# Side-chain swaps in a nanobody against "Predicted gene, 49392"

How does a binder grip a surface that mixes exposed backbone, greasy side chains and acidic groups? Each asks for different chemistry, and a polar group buried without a partner can cost more than the new contact gains. That is the problem facing this nanobody (VHH) at its site on "Predicted gene, 49392", a protein from Euteleostomi. All structures and binding effects here are computed, and none is measured.

The target, possibly one domain of the full protein: MMSAAPSPDPSLDNEWKEWKTTFAKAYSLDEERHRRLMWEENKKKIEAHNADYERGKTSFYMGLNQFSDLVDET

The starting nanobody: EVQLVESGGGLVQPGGSLTLSCAASGSISSYRILAWYRQAPGKKRELVAGIIRRVYNRYADSVKGRFTISRDNAKNSVYLQMNSLRAEDTAVYYCAVKGPSYDDDLHWGQGTLVTVSS

Here is the predicted structure of the unmutated complex.
Amino acid sequence: MMSAAPSPDPSLDNEWKEWKTTFAKAYSLDEERHRRLMWEENKKKIEAHNADYERGKTSFYMGLNQFSDLVDET
Amino acid sequence: EVQLVESGGGLVQPGGSLTLSCAASGSISSYRILAWYRQAPGKKRELVAGIIRRVYNRYADSVKGRFTISRDNAKNSVYLQMNSLRAEDTAVYYCAVKGPSYDDDLHWGQGTLVTVSS
């Protein structure tokens, strides 16, 4: 019942594994949860932008890179 | 003041590939934007690809799936891999950086010419 910290979305496990392999990522057990949550947050922002791109609302397509497991500094 | 030097431009046939390089005189790790722009004769300078706030790549629709931006912080360098080149990609290509402050102006290199022609 009590509020819990955000947890990783299991449906993204394969994409996470592929991204880690692509960029040769190796994390400690403690570090990986944080990095995965940041990666998910950034991926969701990219997907929202790209949905707008697909509808013709923006002229740019966005993608992940090797730093997409870091905090987005807005 | 950072200095940016582009290289790798040249003449290439349609369908060919080129890799552009941009060497910075200092660290690029703190810039908010690293980008490639291009300007064809008679046209406005346009954004081609960028790395935004480290964590996102961005590409113009006209180059989607064909161009890839990347960076190597240890070499203070930014790259543009250009594949499946077309005549409309002919332009002077400029490296640019912005930041670390959101209010900073873009800083430009001198440009490298890419000509795609039979």
């Amino acid at each position: 019942m009590m509020s819990a910290a955000p947890s990783p979305d299991p449906s993204l496990d394969n994409e996470w594994k592929e991204w880690k392999t692509t960029f040769a990522k190796a994390y400690s057990l403690d570090e990986e949860r944080h990095r995965r949550l940041m990666w998910e947050e950034n991926k969701k922002k990219i997907e929202a932008h790209n949905a707008d791109y697909e509808r013709g609302k923006t002229s740019f397509y966005m993608g992940l890179n090797q730093f997409s497991d870091l905090v987005d500094e807005t | 003041e950072v200095q940016l030097v582009e290289s790798g431009g040249g003449l290439v046939q349609p369908g060919g590939s080129l890799t552009l390089s941009c060497a910075a005189s200092g660290s690029i790790s703190s810039y908010r934007i690293l980008a490639w722009y291009r300007q064809a004769p008679g046209k406005k300078r346009e954004l081609v690809a960028g790395i935004i706030r480290r964590v996102y790549n961005r590409y113009a629709d006209s180059v989607k799936g064909r161009f890839t931006i990347s960076r190597d912080n240890a070499k203070n360098s930014v790259y543009l891999q250009m594949n499946s080149l077309r005549a409309e990609d002919t332009a002077v290509y400029y490296c640019a950086v912005k930041g670390p402050s959101y209010d900073d102006d873009l800083h430009w290199g001198q440009g490298t010419l890419v000509t795609v022609s039979s």

Numbering runs sequentially along each chain, without an antibody scheme. Each variant is built from and compared with the reference, meaning the best design so far.

## R53->S

The binder's R53, in CDR2, forms a salt bridge with target D72 and rests against E73. If it became serine, binding would probably be severely compromised. The model finds no reliable placement for this variant, which suggests that arginine's charge and reach matter at this acidic loop.

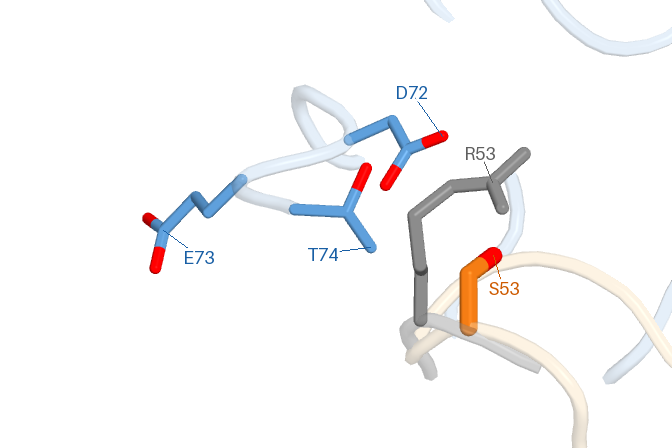
R53->S beside target D72, E73 and T74, with the old side chain gray, the new one orange and target residues blue. These views use one predicted model apiece and draw its polar contacts as dashes; the text goes by what most predictions agree on, which may be fewer bonds.

## V55->F

The binder's V55, in CDR2, nestles among target N42, F67, S68, L70 and D72, with a backbone hydrogen bond to S68. Modelled with the target, the phenylalanine variant appears to be a far weaker binder. No convincing complex emerges, perhaps because the ring is too bulky for this niche.

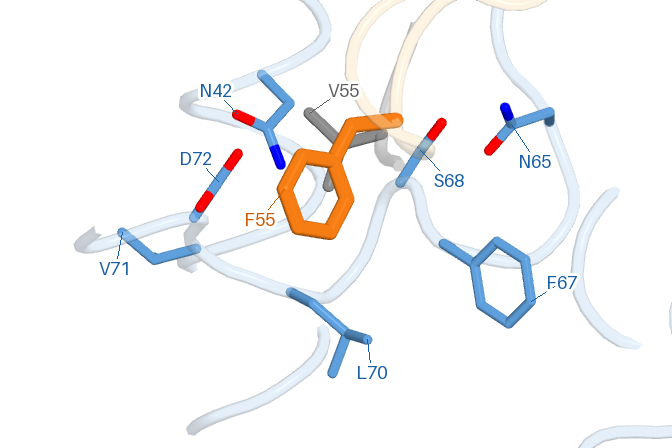
V55->F among target N42, F67, S68, L70 and D72.

## R54->Y

In CDR2, the binder's R54 makes a salt bridge with target E73 and a backbone hydrogen bond to N65. With tyrosine here, the nanobody is predicted to bind more strongly than the reference.

Y54 keeps the backbone bond and trades the salt bridge for contact with target F67. A well-fitted ring may be worth more than an ion pair competing with water. This variant becomes the reference.

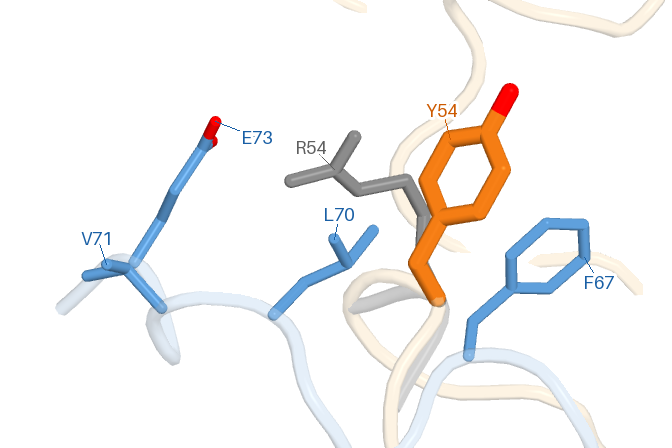
R54->Y near target F67, L70, V71 and E73.

## R53->N + Y54->F + Y56->F

The binder's R53 bonds to target D72 and the E73 backbone, while its Y54 meets target N65 and F67. Binder Y56 hydrogen-bonds to target N42 and D72 and lies against I46 and M62. Following the three swaps, predicted binding is reduced.

N53 touches only target T74, F54 loses target F67, and F56 keeps its packing without the hydrogen bonds. Binder R71 gains a backbone bond to target Q66. The lost salt bridge is a plausible cause, but the effects cannot be separated.

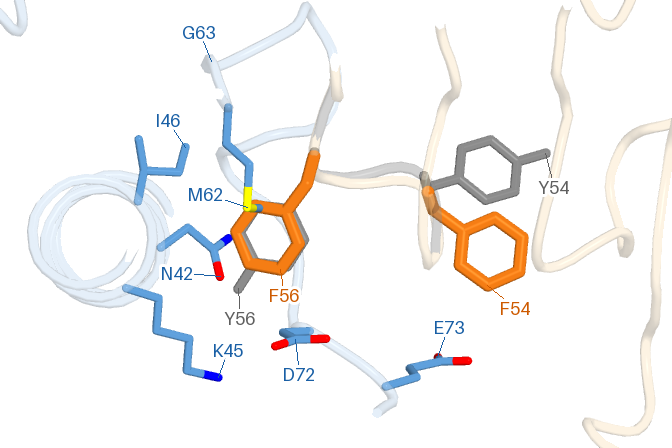
Y54->F + Y56->F with target N42, K45, I46, M62, D72 and E73.

## R58->A

The binder's R58, in CDR2, leans on F60 in a target strand. When it is trimmed to alanine, binding is expected to strengthen. A58 only grazes target Y61 and M62, so new contacts hardly explain the gain, though arginine's packing seems dispensable. The swap joins R54->Y in the reference.

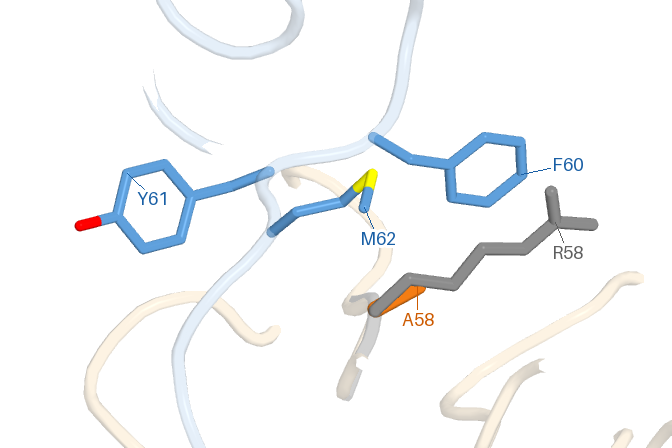
R58->A beside target F60, Y61 and M62.

## I33->T

The binder's I33, in CDR1, has no lasting contact with the target. In the predictions, the threonine variant outperforms the reference. T33 makes no lasting contact either, so any benefit is presumably indirect, perhaps through loop shape. The swap is carried forward.

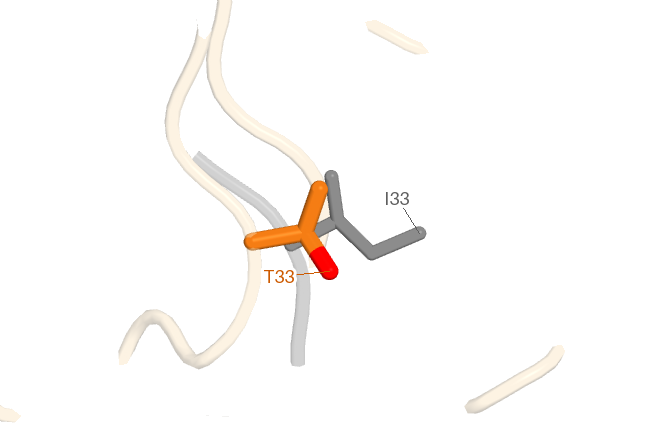
I33->T, with no target residue close enough to draw.

## G99->L

The binder's G99 lies in CDR3 and does not consistently touch the target. If it became leucine, predicted binding would be about the same. The larger side chain finds no steady partner, and the reference keeps glycine.

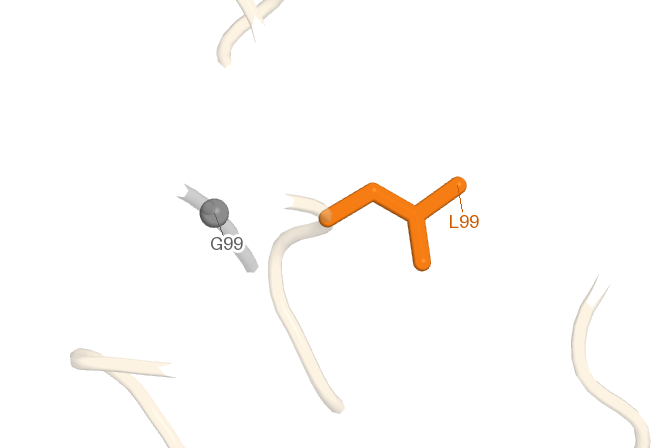
G99->L, with no target residue within drawing range.

## Y59->V

The binder's Y59, in CDR2, pairs backbone to backbone with target Y61. The valine variant, modelled in the complex, looks like a much weaker binder.

V59 keeps that bond and even adds packing against target Y61. Elsewhere, binder K64 loses contact with target Y53, and binder R71 loses its bond to target Q66. The tyrosine may help position the surrounding framework.

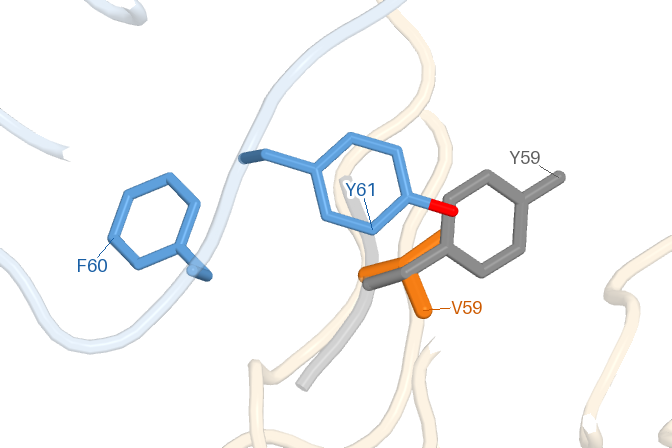
Y59->V next to target F60 and Y61.

## R32->K + Y56->F + A58->R

The binder's R32, in CDR1, hydrogen-bonds to the backbone of target E73. Its Y56 bonds to target N42 and D72 amid K45, I46 and M62, and its A58 skims target Y61 and M62. With all three swapped, the nanobody is computed to bind more strongly than the reference.

K32 only brushes target E73, F56 retains the packing without the hydroxyl's bonds, and R58 returns to target F60. A less polar ring may suit the patch around target I46 and M62, but no single swap can take the credit. All three enter the reference, undoing R58->A.

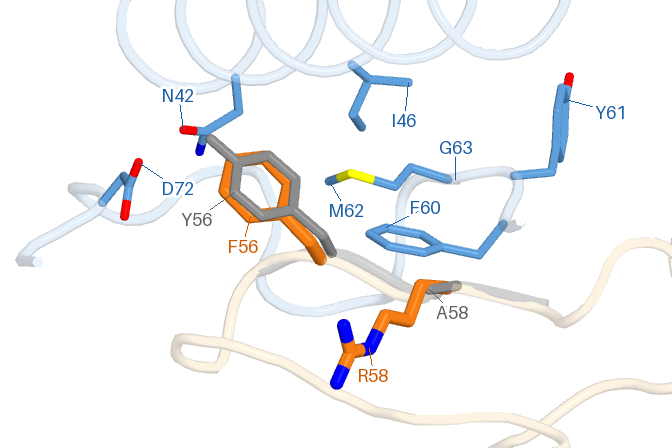
Y56->F + A58->R with target N42, I46, F60, M62 and D72.

## I52->L

The binder's I52, in CDR2, makes glancing contact with target M62. Following the swap to leucine, modelled binding is essentially unaltered. L52 has no steady contact, suggesting that the original one contributes little. The reference stays as it is.

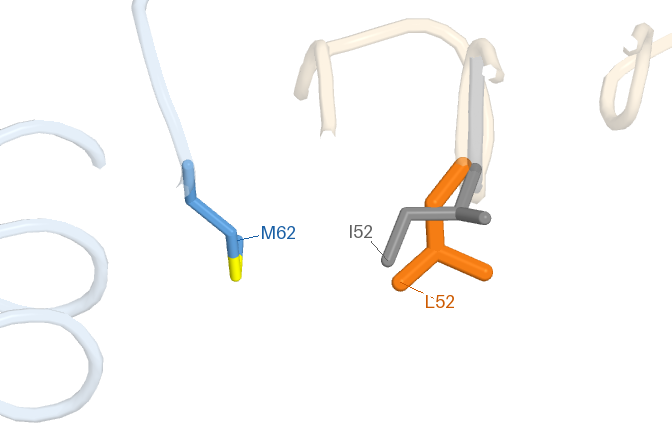
I52->L near target M62.

## N57->L

The binder's N57, in CDR2, pairs its backbone with target G63, and both touches and hydrogen-bonds to target N65. When leucine replaces it, binding is expected to weaken sharply. The complex can no longer be modelled with confidence. Leucine is similar in size but lacks the amide, so the polar link is probably important.

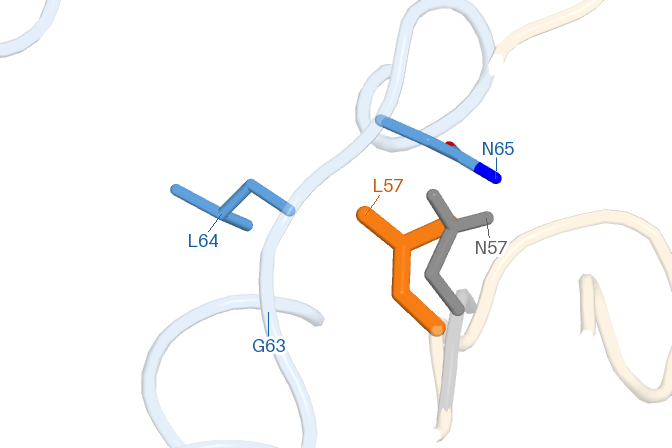
N57->L alongside target G63, L64 and N65.

## V55->H

In this reference, binder V55 sits against target F67, L70 and D72 and keeps its backbone bond to S68. The histidine variant falls far short of the reference in predicted binding.

H55 adds hydrogen bonds to the backbone of target F67, V71 and D72, but binder R53 loses contact with target T74, and binder F56 with target D72. As with phenylalanine, a ring seems to fit poorly, here at its neighbours' expense.

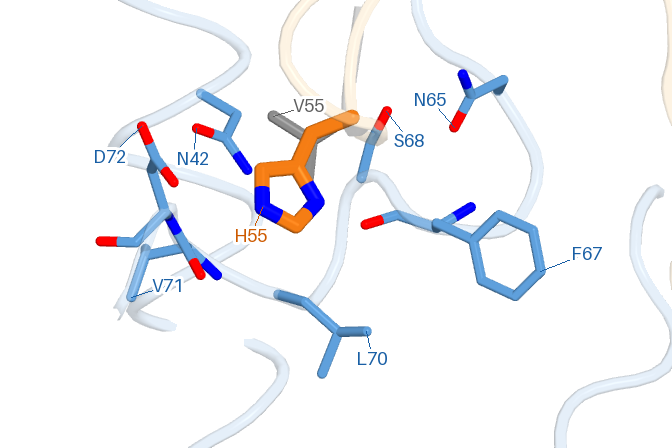
V55->H among target F67, S68, L70, V71 and D72.

## Y54->R

The binder's Y54 rests on target F67 and makes a backbone bond to N65. If arginine were restored, predicted binding would suffer. R54 keeps the bond and touches target F67 and L70, without its earlier salt bridge. Merely reaching F67 is apparently not enough, and tyrosine stays.

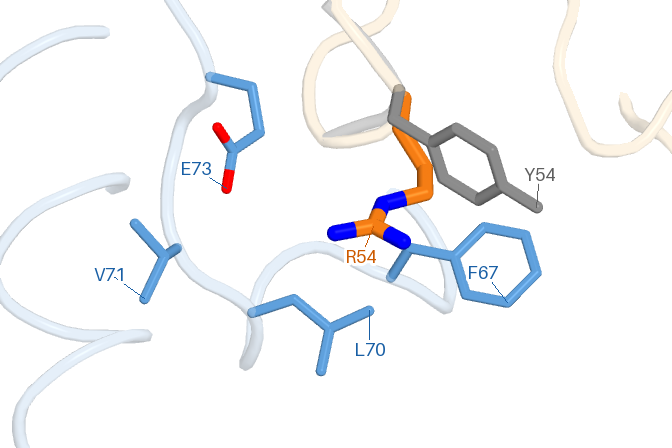
Y54->R near target F67, L70, V71 and E73.

## I51->T

The binder's I51, in CDR2, just reaches target N65. Modelled with the target, the threonine variant seems no different as a binder. T51 is equally peripheral. Binder I52 gains contact with target F60 and binder K64 forms a salt bridge with target E54, without evident benefit, so the swap is not kept.

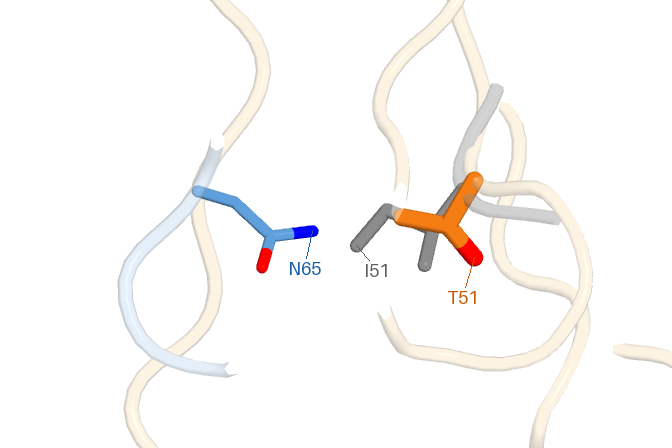
I51->T beside target N65.

## K32->R

The binder's K32 makes only faint contact with target E73. With arginine back, the nanobody is predicted to bind about as strongly as the reference. R32 recovers its packing and its hydrogen bond to that residue's backbone, which apparently add little. Lysine remains.

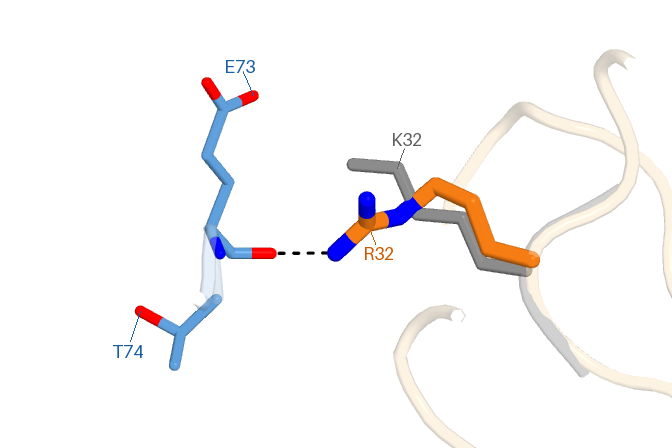
K32->R near target E73 and T74.

## I51->F + N57->L + R58->Y

The binder's I51 grazes target N65, its N57 bonds to target G63 and N65, and its R58 lies on target F60. Following these swaps, computed binding is greatly reduced. There is no trustworthy structure to inspect. N57->L alone does similar damage, so the result says little about the two aromatic swaps.

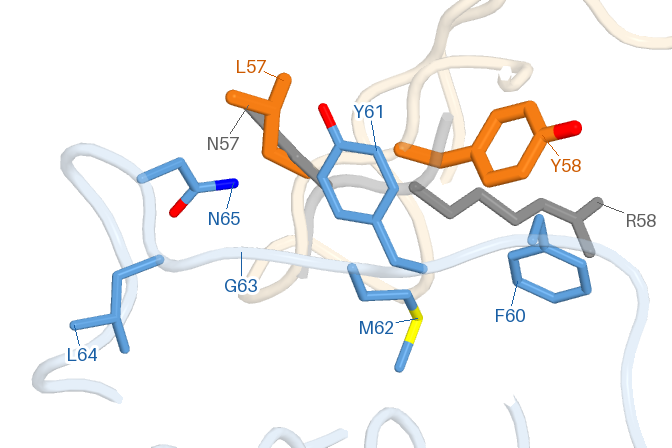
N57->L + R58->Y along target F60 through N65.

## V55->I

The binder's V55 occupies the space between target F67, L70 and D72. When isoleucine takes its place, binding is expected to hold roughly steady. I55 loses target L70 but retains F67, D72 and the backbone bond to S68. Its valine-like branching probably fits where rings do not. The reference keeps valine.

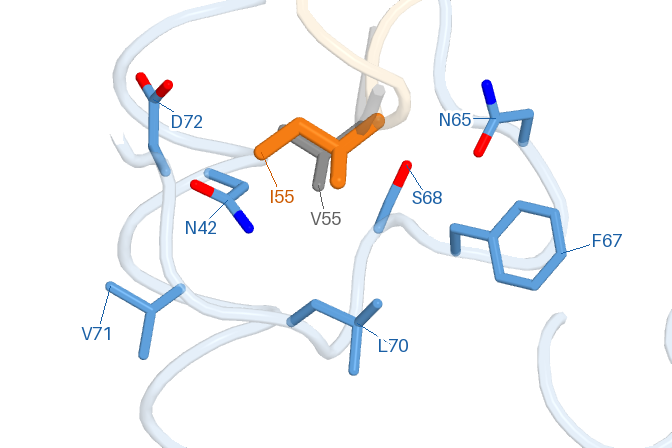
V55->I among target F67, S68, L70 and D72.

## Y54->W

The binder's Y54 presents its ring to target F67 and its backbone to N65. In the predictions, the tryptophan variant underperforms the reference.

W54 keeps both interactions, while binder V55 gains target N42 and binder K64 pairs with target E54. The contacts do not explain the decline, although the larger ring may fit less comfortably.

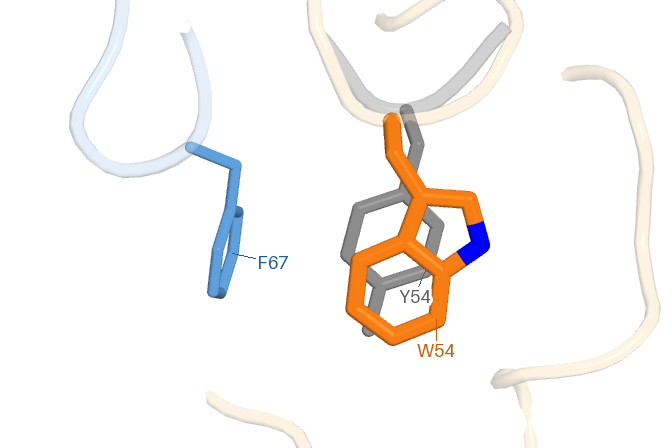
Y54->W beside target F67.

## R58->I

The binder's R58 lies against target F60. If it became isoleucine, modelled binding would be little changed. I58 contacts target M62 instead, again suggesting that this position need not engage F60. The reference is unchanged.

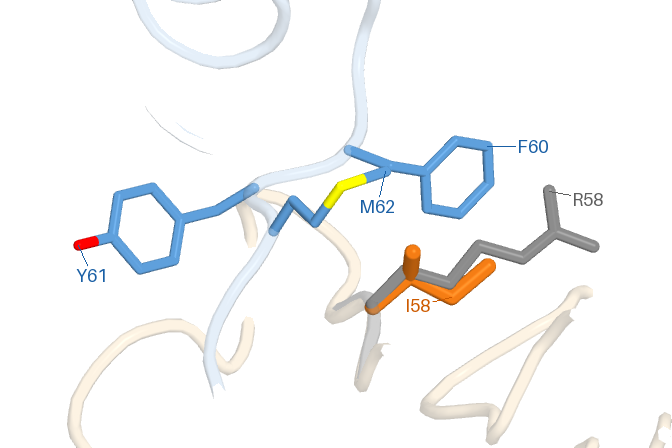
R58->I with target F60, Y61 and M62.

## The best design: R32->K + I33->T + R54->Y + Y56->F

The top-ranked variant has a confidently modelled interface and is predicted to bind far better than the start.

Its sequence: EVQLVESGGGLVQPGGSLTLSCAASGSISSYKTLAWYRQAPGKKRELVAGIIRYVFNRYADSVKGRFTISRDNAKNSVYLQMNSLRAEDTAVYYCAVKGPSYDDDLHWGQGTLVTVSS

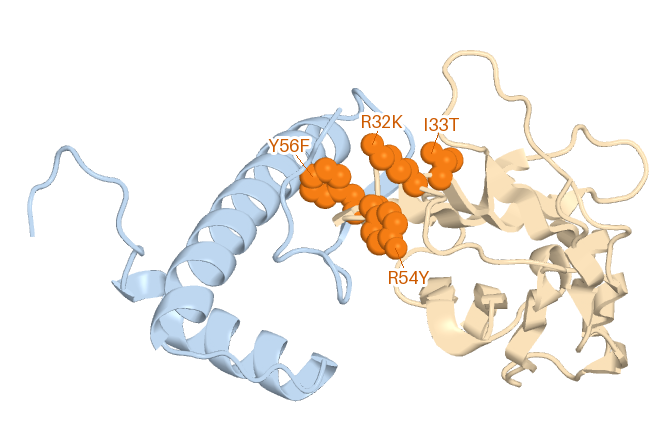
The whole final complex, with the target pale blue, the binder pale orange and side chains that differ from the start as orange spheres.

## What this target wants

The predictions favor an interface carried by CDR2. Binder N57 and Y59 pair with the backbone of target G63 and Y61. The framework lends support, with binder D61 and K64 meeting target Y53, and binder R71 meeting target Q66 and F67.

On the binder, the favored side chains are arginine at 53 for target D72, tyrosine at 54 against target F67, and compact, branched valine or isoleucine at 55. Asparagine at 57 supplies a polar partner for target N65, and tyrosine at 59 appears to support neighbouring contacts. At 56, the best design sets phenylalanine against target I46 and M62, although that swap is never tested alone. Threonine at 33 is favored despite having no steady contact.

Binder positions 32, 51, 52 and 99 tolerate the single swaps tried. So does 58, where alanine outranks arginine in an earlier reference. The predictions argue most strongly against serine at 53, rings at 55, leucine at 57 and valine at 59, and also disfavor arginine or tryptophan at 54.